# Side-chain requirements of a minibinder against a Bacteroidota methyltransferase domain

The target is a methyltransferase small domain-containing protein from Bacteroidota, possibly represented here by a single domain. Its binding site consists mostly of loops, with some helical surface, and the 76-residue minibinder meets it chiefly through a three-stranded sheet.

Target sequence: MKPFEFKYFTLHQSPLVMKVSTDSILLGSWAKTGSAKTILDIGTGTGILALLLASKSNAKIDALDISKAAIQTAESNFKNNIWASNMRVFNSSLQHFSSQEKYDIIISNPPYFEEAILSPKQEKSMARNQAGLSFKELIRYTALLLQKSGSAYFCFPSKSEESITQYAEKSALFLKKKMYVRSFQNQAPYLVLAELGFVEYETQTEHLVIYTSEKKYTAEFIELTKESYGVRF

Starting binder sequence: MARYNAWLQILEDDDGEPIFLLQVKDQFTGEKKSFPLNEYGLTEEQAVELAEKIQEAFERGEEDVEEVFERALKEV

The two are predicted to dock like this:
Amino acid sequence: MKPFEFKYFTLHQSPLVMKVSTDSILLGSWAKTGSAKTILDIGTGTGILALLLASKSNAKIDALDISKAAIQTAESNFKNNIWASNMRVFNSSLQHFSSQEKYDIIISNPPYFEEAILSPKQEKSMARNQAGLSFKELIRYTALLLQKSGSAYFCFPSKSEESITQYAEKSALFLKKKMYVRSFQNQAPYLVLAELGFVEYETQTEHLVIYTSEKKYTAEFIELTKESYGVRF
Amino acid sequence: MARYNAWLQILEDDDGEPIFLLQVKDQFTGEKKSFPLNEYGLTEEQAVELAEKIQEAFERGEEDVEEVFERALKEV
């Protein structure tokens, strides 16, 4: 499996772990670490979001995944970097994760699967392994783990925005900022990047188009991601 | 970035038998799909090899998911 090169680190991948995606690069680049001292990455996979945030902060970072393959991959990727002493891995589901501390930042690009044809055994196994963490559960547990002054950063399909907003409000979380992401100018957004917190403000809305009509990255995408991607210009 | 990403998720049923799910994400639309591999009778090694071949094809810029899958399946 070929590694993925970022500006400040190299990320090794696994056939058993979700690959580096544009969504995670966007979310990690868009998130602001500020003076955060503690960060939780939920569903860390390769460790991409944790490493993107580590490259721009001095925070302690906890990385969580139910997959042993993901934890092995993420731990290896963390140990190869100067931030390793600030980064820990936990092989646990979010529902069973026990922490004595709350976090200044919680970040996640969780898997969301729209369709699968599963046998009853496969459905039971999926539930037992908690492979399909719902956005409702993600938000509920996030509200329990987030500092009152903290921010949660999620990305999710644009079609899920209404449901996610309702789930957040039930846990007293509100969208502070959001970014609608389009692959191309003349298409509807496919993805939302969201910052949530406990204080209700008027939501700030941004927009991004990833590609020009020639399937090259737009100037706006490059500007947002240049400190992550290591783009050579 | 390739349009599609693929990887293998391995779960376990109540009898301890593996369930192999090929996960495919369309990075342009955000759509994610899970494809059970049970009907193909693959060993774990074969299922891993299948996921790797499919991902390699996507990284080369191939976008016909069914054609890539069928070709990769014949090669494992």

All structures and effects come from computational prediction, not from measurement. Each variant is built on, and compared with, the best design so far, called the template.

## 1. N5->Y

Binder N5, in the first strand, lies against target K19 and hydrogen-bonds to the backbone of target V20. With tyrosine here, computed binding goes down sharply. The ring touches both residues but loses the hydrogen bond, suggesting that extra bulk cannot replace a well-placed amide.

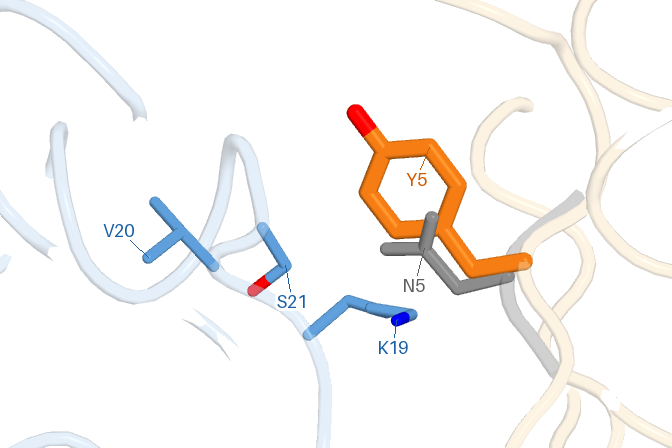
N5->Y beside target K19, V20 and S21, with the old side chain gray, the new one orange and target residues blue. These views use one predicted model apiece and draw its polar contacts as dashes; some don't hold up in repeat predictions, and the text doesn't count them.

## 2. E52->D

In the binder's first helix, E52 rests on target P15. Shortening it to aspartate leaves computed binding essentially unchanged, and the template stands. D52 keeps both the proline contact and the negative charge, so the extra methylene appears dispensable.

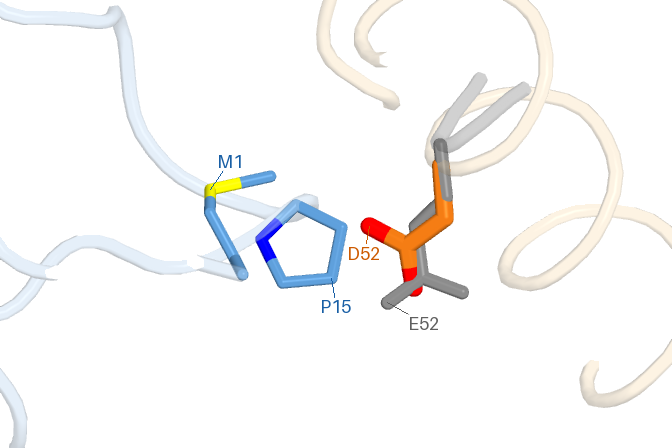
E52->D near target M1 and P15.

## 3. N5->M and F28->D

This variant replaces binder N5, the partner of target K19 and V20, together with loop residue F28, which sits against target F184 and Y211 and bonds through its backbone to S183. Computed binding goes down. M5 touches K19 without a hydrogen bond, while D28 gives up the aromatic contacts and only grazes target Y190. Either loss could be responsible, and new polar contacts from the binder's third strand do not compensate.

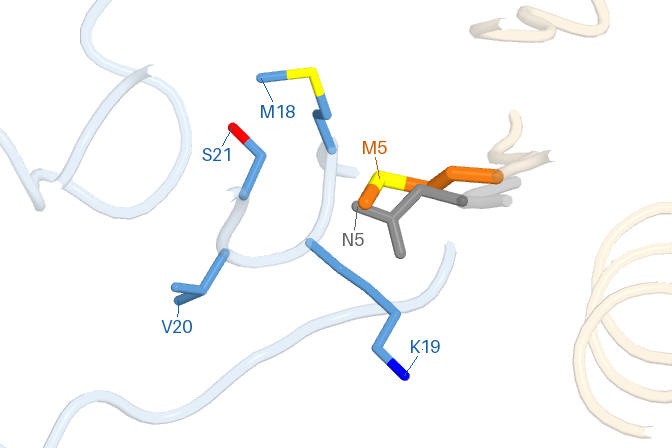
N5->M, one mutation of the pair, with target M18, K19, V20 and S21.

## 4. W7->I

Binder W7 projects from the first strand onto target V17, M18 and F113. Isoleucine sends computed binding steeply down, and the binder can no longer be placed reliably. A short, branched side chain probably cannot cover the hydrophobic surface that the broad indole spans.

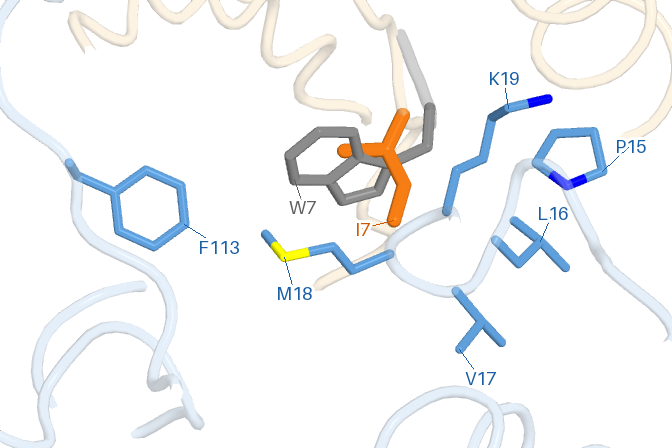
W7->I among target V17, M18, F113 and their neighbours.

## 5. N5->E

Glutamate now replaces the binder asparagine that contacts target K19 and the V20 backbone. Computed binding goes down by a wide margin, with no dependable model of the complex. Although an acid beside a lysine looks attractive, glutamate is longer than asparagine and cannot donate a hydrogen bond, which may matter more here.

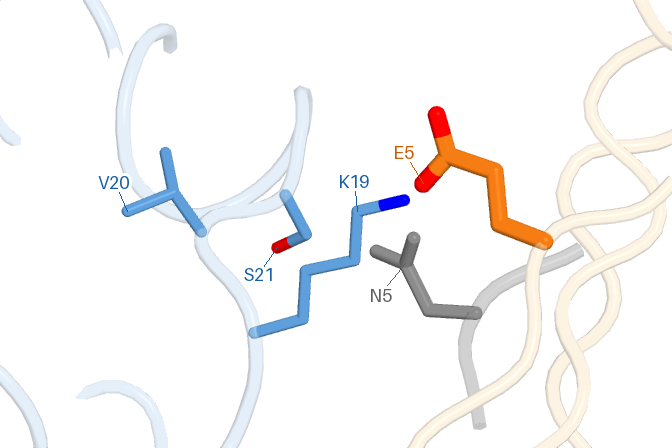
N5->E next to target K19, V20 and S21.

## 6. K32->R

Binder K32, in the third strand, lies on target Y112 and F113 and pairs backbone to backbone with E114. With arginine, computed binding goes up, and this variant becomes the template. R32 makes only glancing contacts with target M18, N109 to Y112, E114 and E115, which do not explain the gain.

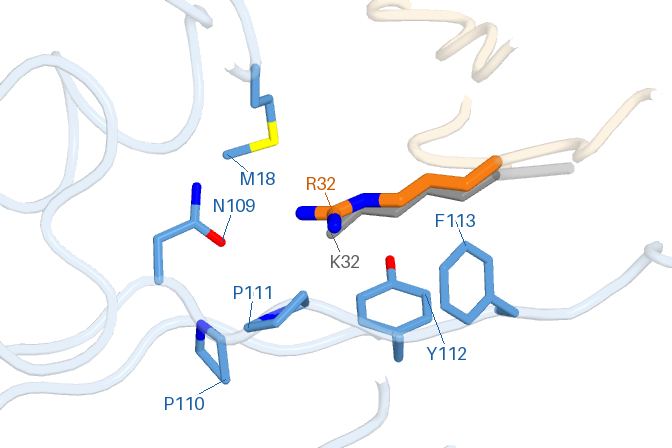
K32->R with target M18 and the stretch from N109 to F113.

## 7. V48->I and Q55->W

Both positions belong to the binder's first helix, where V48 touches target P15 and Q55 touches target K19. Computed binding goes up, and both mutations are carried forward. I48 reaches target L16 as well as P15, and W55 lies against target M1 and K19. Binder N5 shifts its hydrogen bond to the K19 backbone, and binder A6 also bonds to K19. Broader nonpolar coverage plausibly helps, though the two contributions cannot be separated.

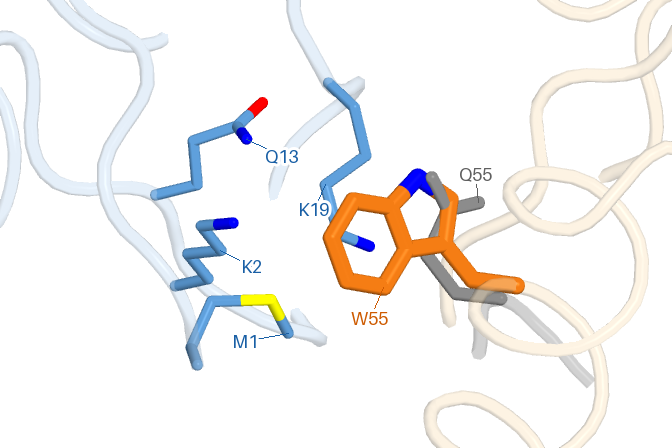
Q55->W, one mutation of the pair, with target M1, K2, Q13 and K19.

## 8. M1->Y

The binder's N-terminal methionine nestles against target F4, S21 and T22, with a backbone hydrogen bond to Y217. Substituting tyrosine drives computed binding far down. Y1 loses all these contacts and meets target Y211 instead, suggesting that a rigid ring does not fit where the flexible methionine does.

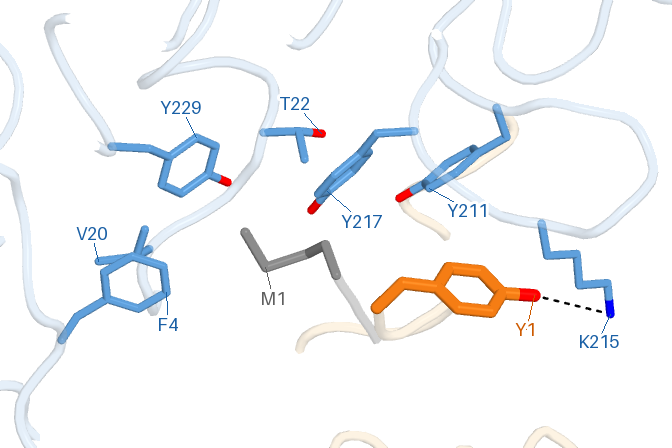
M1->Y amid target F4, V20, T22, Y211, Y217 and Y229.

## 9. R32->L

In the current template, binder R32 hydrogen-bonds to the backbone of target Y112 and touches F113. Computed binding holds level with leucine, so arginine stays. L32 lies against target P111, Y112 and F113; nonpolar contact may offset the lost bond, and a positive charge seems unnecessary.

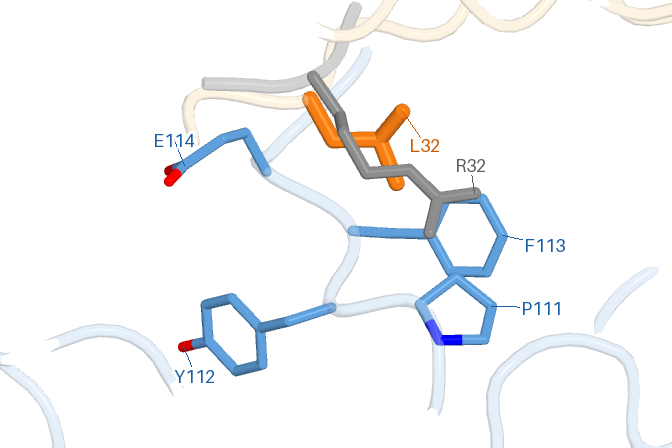
R32->L beside target P111, Y112, F113 and E114.

## 10. N5->Y

Tyrosine is tested again, now in a template where binder N5 touches target K19 and bonds to its backbone. Computed binding goes down heavily, and no trustworthy placement emerges. The need for a small amide facing the target backbone seems to persist even though its bonding partner has shifted.

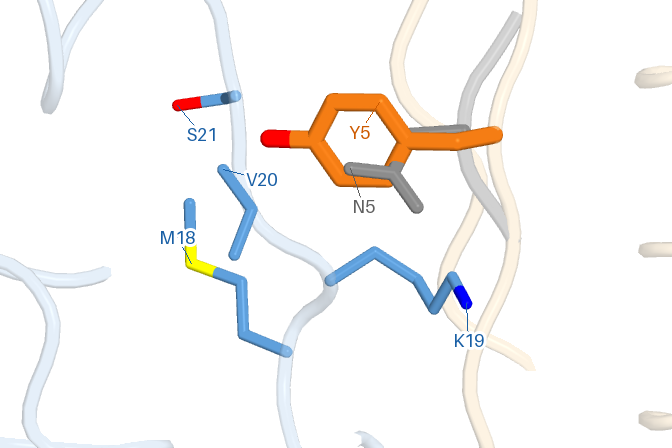
N5->Y in the updated template, with target M18, K19, V20 and S21.

## 11. E52->R

This mutation reverses the charge of binder E52, which here contacts target M1 and P15. The result is a large step down in computed binding. R52 scarcely reaches P15, and binder A6 loses its bond to target K19. Since aspartate is tolerated, a likely cause is a long, positive side chain placed near that lysine.

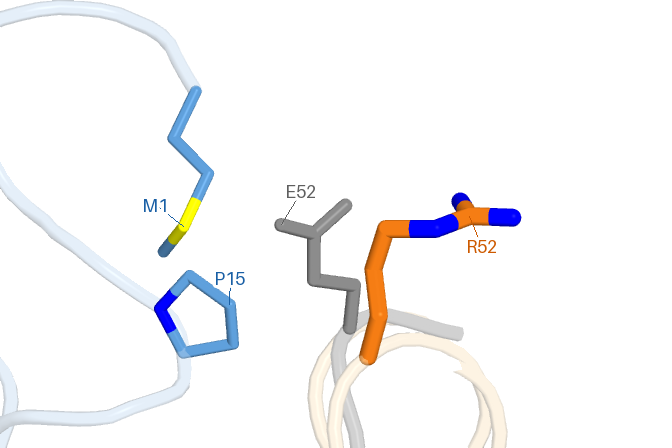
E52->R near target M1 and P15.

## 12. K25->Y

Binder K25, in the second strand, forms a salt bridge with target D23. Computed binding goes up with tyrosine, which enters the template. Y25 hydrogen-bonds to D23 and lies against both it and target M18, while binder M1 gains contact with target Y229. Tyrosine probably suits this spot because its hydroxyl satisfies the acid while its ring covers the methionine.

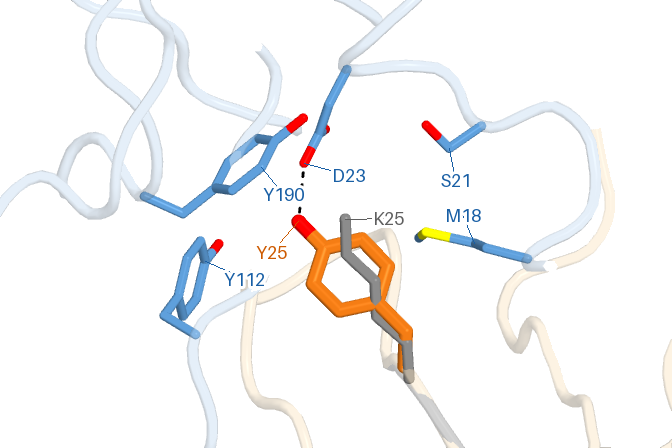
K25->Y with target M18, S21, D23, Y112 and Y190.

## 13. I48->A

Helical residue I48 of the binder covers target P15 and L16. Trimming it to alanine barely moves computed binding, and isoleucine is retained. A48 still touches P15 but not L16. Bulk seems to matter little here, which hints, without proving, that W55 supplies more of the gain in variant 7.

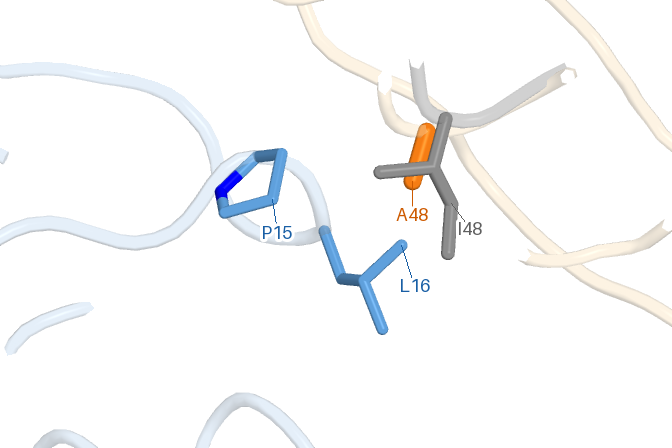
I48->A against target P15 and L16.

## 14. E12->S

Binder E12, late in the first strand, bonds through its backbone to target N129. Serine gives about the same computed binding and is not adopted. The bond survives, as expected of an interaction that does not use the side chain.

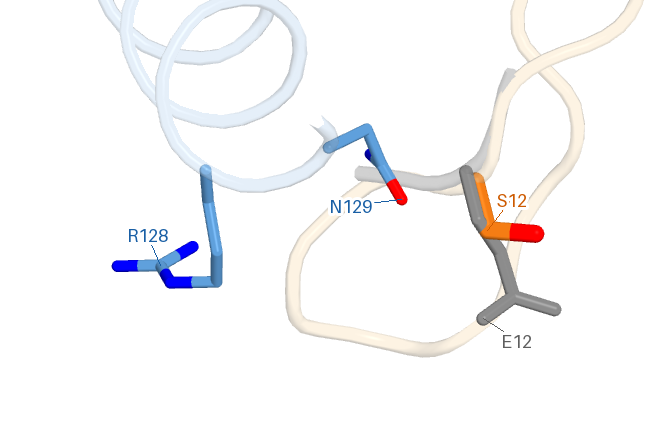
E12->S beside target R128 and N129.

## 15. D13->H

The neighbouring binder residue, D13, leans on target K121. Computed binding is steady with histidine, leaving the template as it is. H13 makes the same contact, so the acidic charge is apparently not required. A salt bridge also appears between binder E63 and target K215, without net benefit.

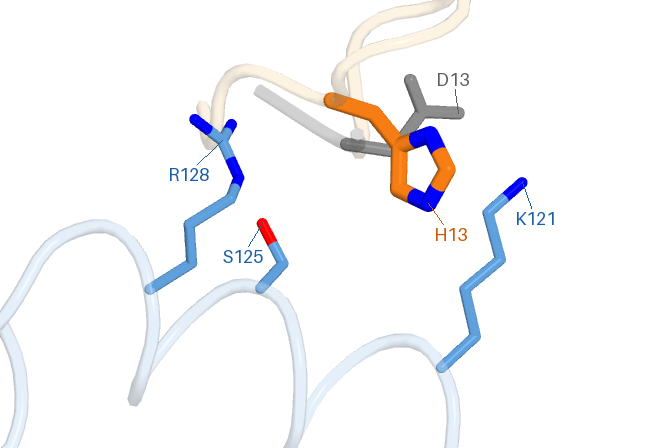
D13->H with target K121, S125 and R128.

## 16. D14->S and F28->Y

Two binder loops change together: D14 forms a salt bridge with target R128, while F28 contacts target F184 and Y211 and bonds through its backbone to S183. Computed binding shows no clear shift, and neither mutation is kept. S14 only brushes target K121 and R128, whereas Y28 preserves every phenylalanine contact. The salt bridge may be expendable, although opposing effects could cancel.

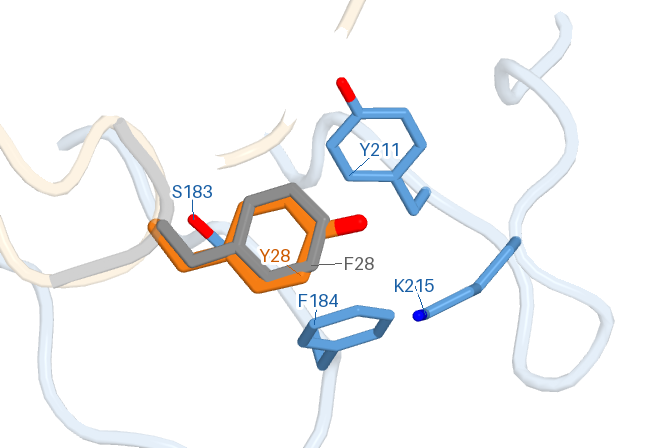
F28->Y, one mutation of the pair, with target S183, F184, Y211 and K215.

## 17. R32->K

This mutation restores the original lysine at binder position 32, where arginine now touches only target F113. Computed binding stays about where it is, and R32 remains. K32 lies on target Y112 and F113 and bonds to the Y112 backbone. The advantage of arginine in variant 6 may therefore depend on the surrounding sequence.

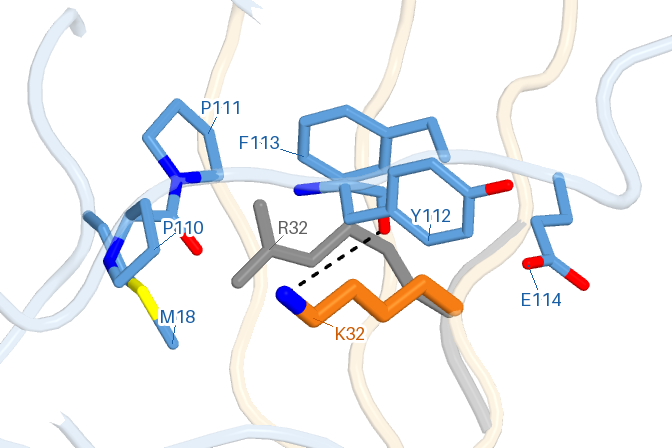
R32->K with target M18 and the stretch from P110 to E114.

## 18. M1->N

Binder M1 is by now surrounded by target F4, V20, S21, T22 and Y229, and keeps its backbone bond to Y217. With asparagine, computed binding goes down. N1 merely skims target Y211 and Y217, and binder E52 loses its contacts, including a salt bridge to target K19. A short polar side chain presumably cannot fill this largely nonpolar recess.

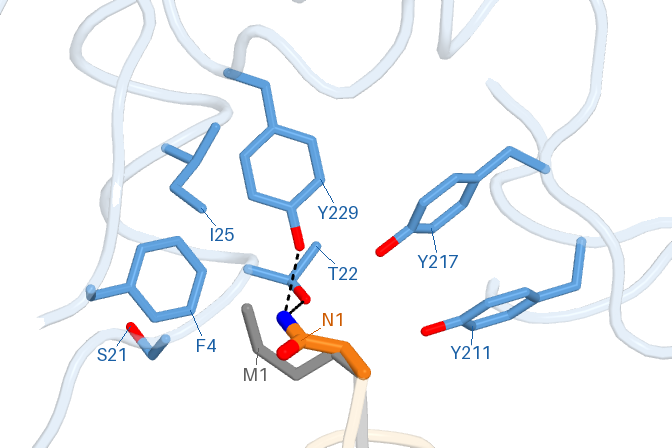
M1->N among target F4, S21, T22, Y211, Y217 and Y229.

## The final design and what the target favors

The best design is the template from variant 12, carrying K25->Y, K32->R, V48->I and Q55->W. Its computed binding is far above that of the starting design, and its interface is predicted with confidence.

Final binder sequence: MARYNAWLQILEDDDGEPIFLLQVYDQFTGERKSFPLNEYGLTEEQAIELAEKIWEAFERGEEDVEEVFERALKEV

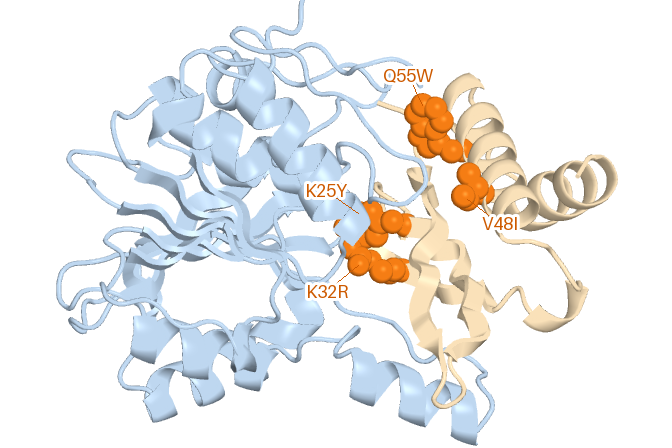
The final complex, with the target pale blue, the binder pale orange and side chains that differ from the start as orange spheres.

The predictions favor a binder that grips the target loop from P15 to V20 with its first strand. Binder position 5 calls for asparagine, bonded to the target backbone, and position 7 for a broad tryptophan over target V17 and M18. Just ahead of them, a flexible, nonpolar methionine at position 1 fills the recess by target F4 and Y229.

Around this core, the models favor tyrosine at binder position 25, joining target M18 and D23, and an acid at 52 near target K19. Tryptophan at 55 and an aromatic ring at 28, against target F184 and Y211, are worth retaining, though neither is tested alone. Binder positions 12, 13, 32 and 48 tolerate the substitutions tried in later templates, and 14 may do so too.

The changes predicted to weaken binding, and so best avoided, are tyrosine or glutamate at 5, isoleucine at 7, tyrosine or asparagine at 1, arginine at 52, and the combination of methionine at 5 with aspartate at 28.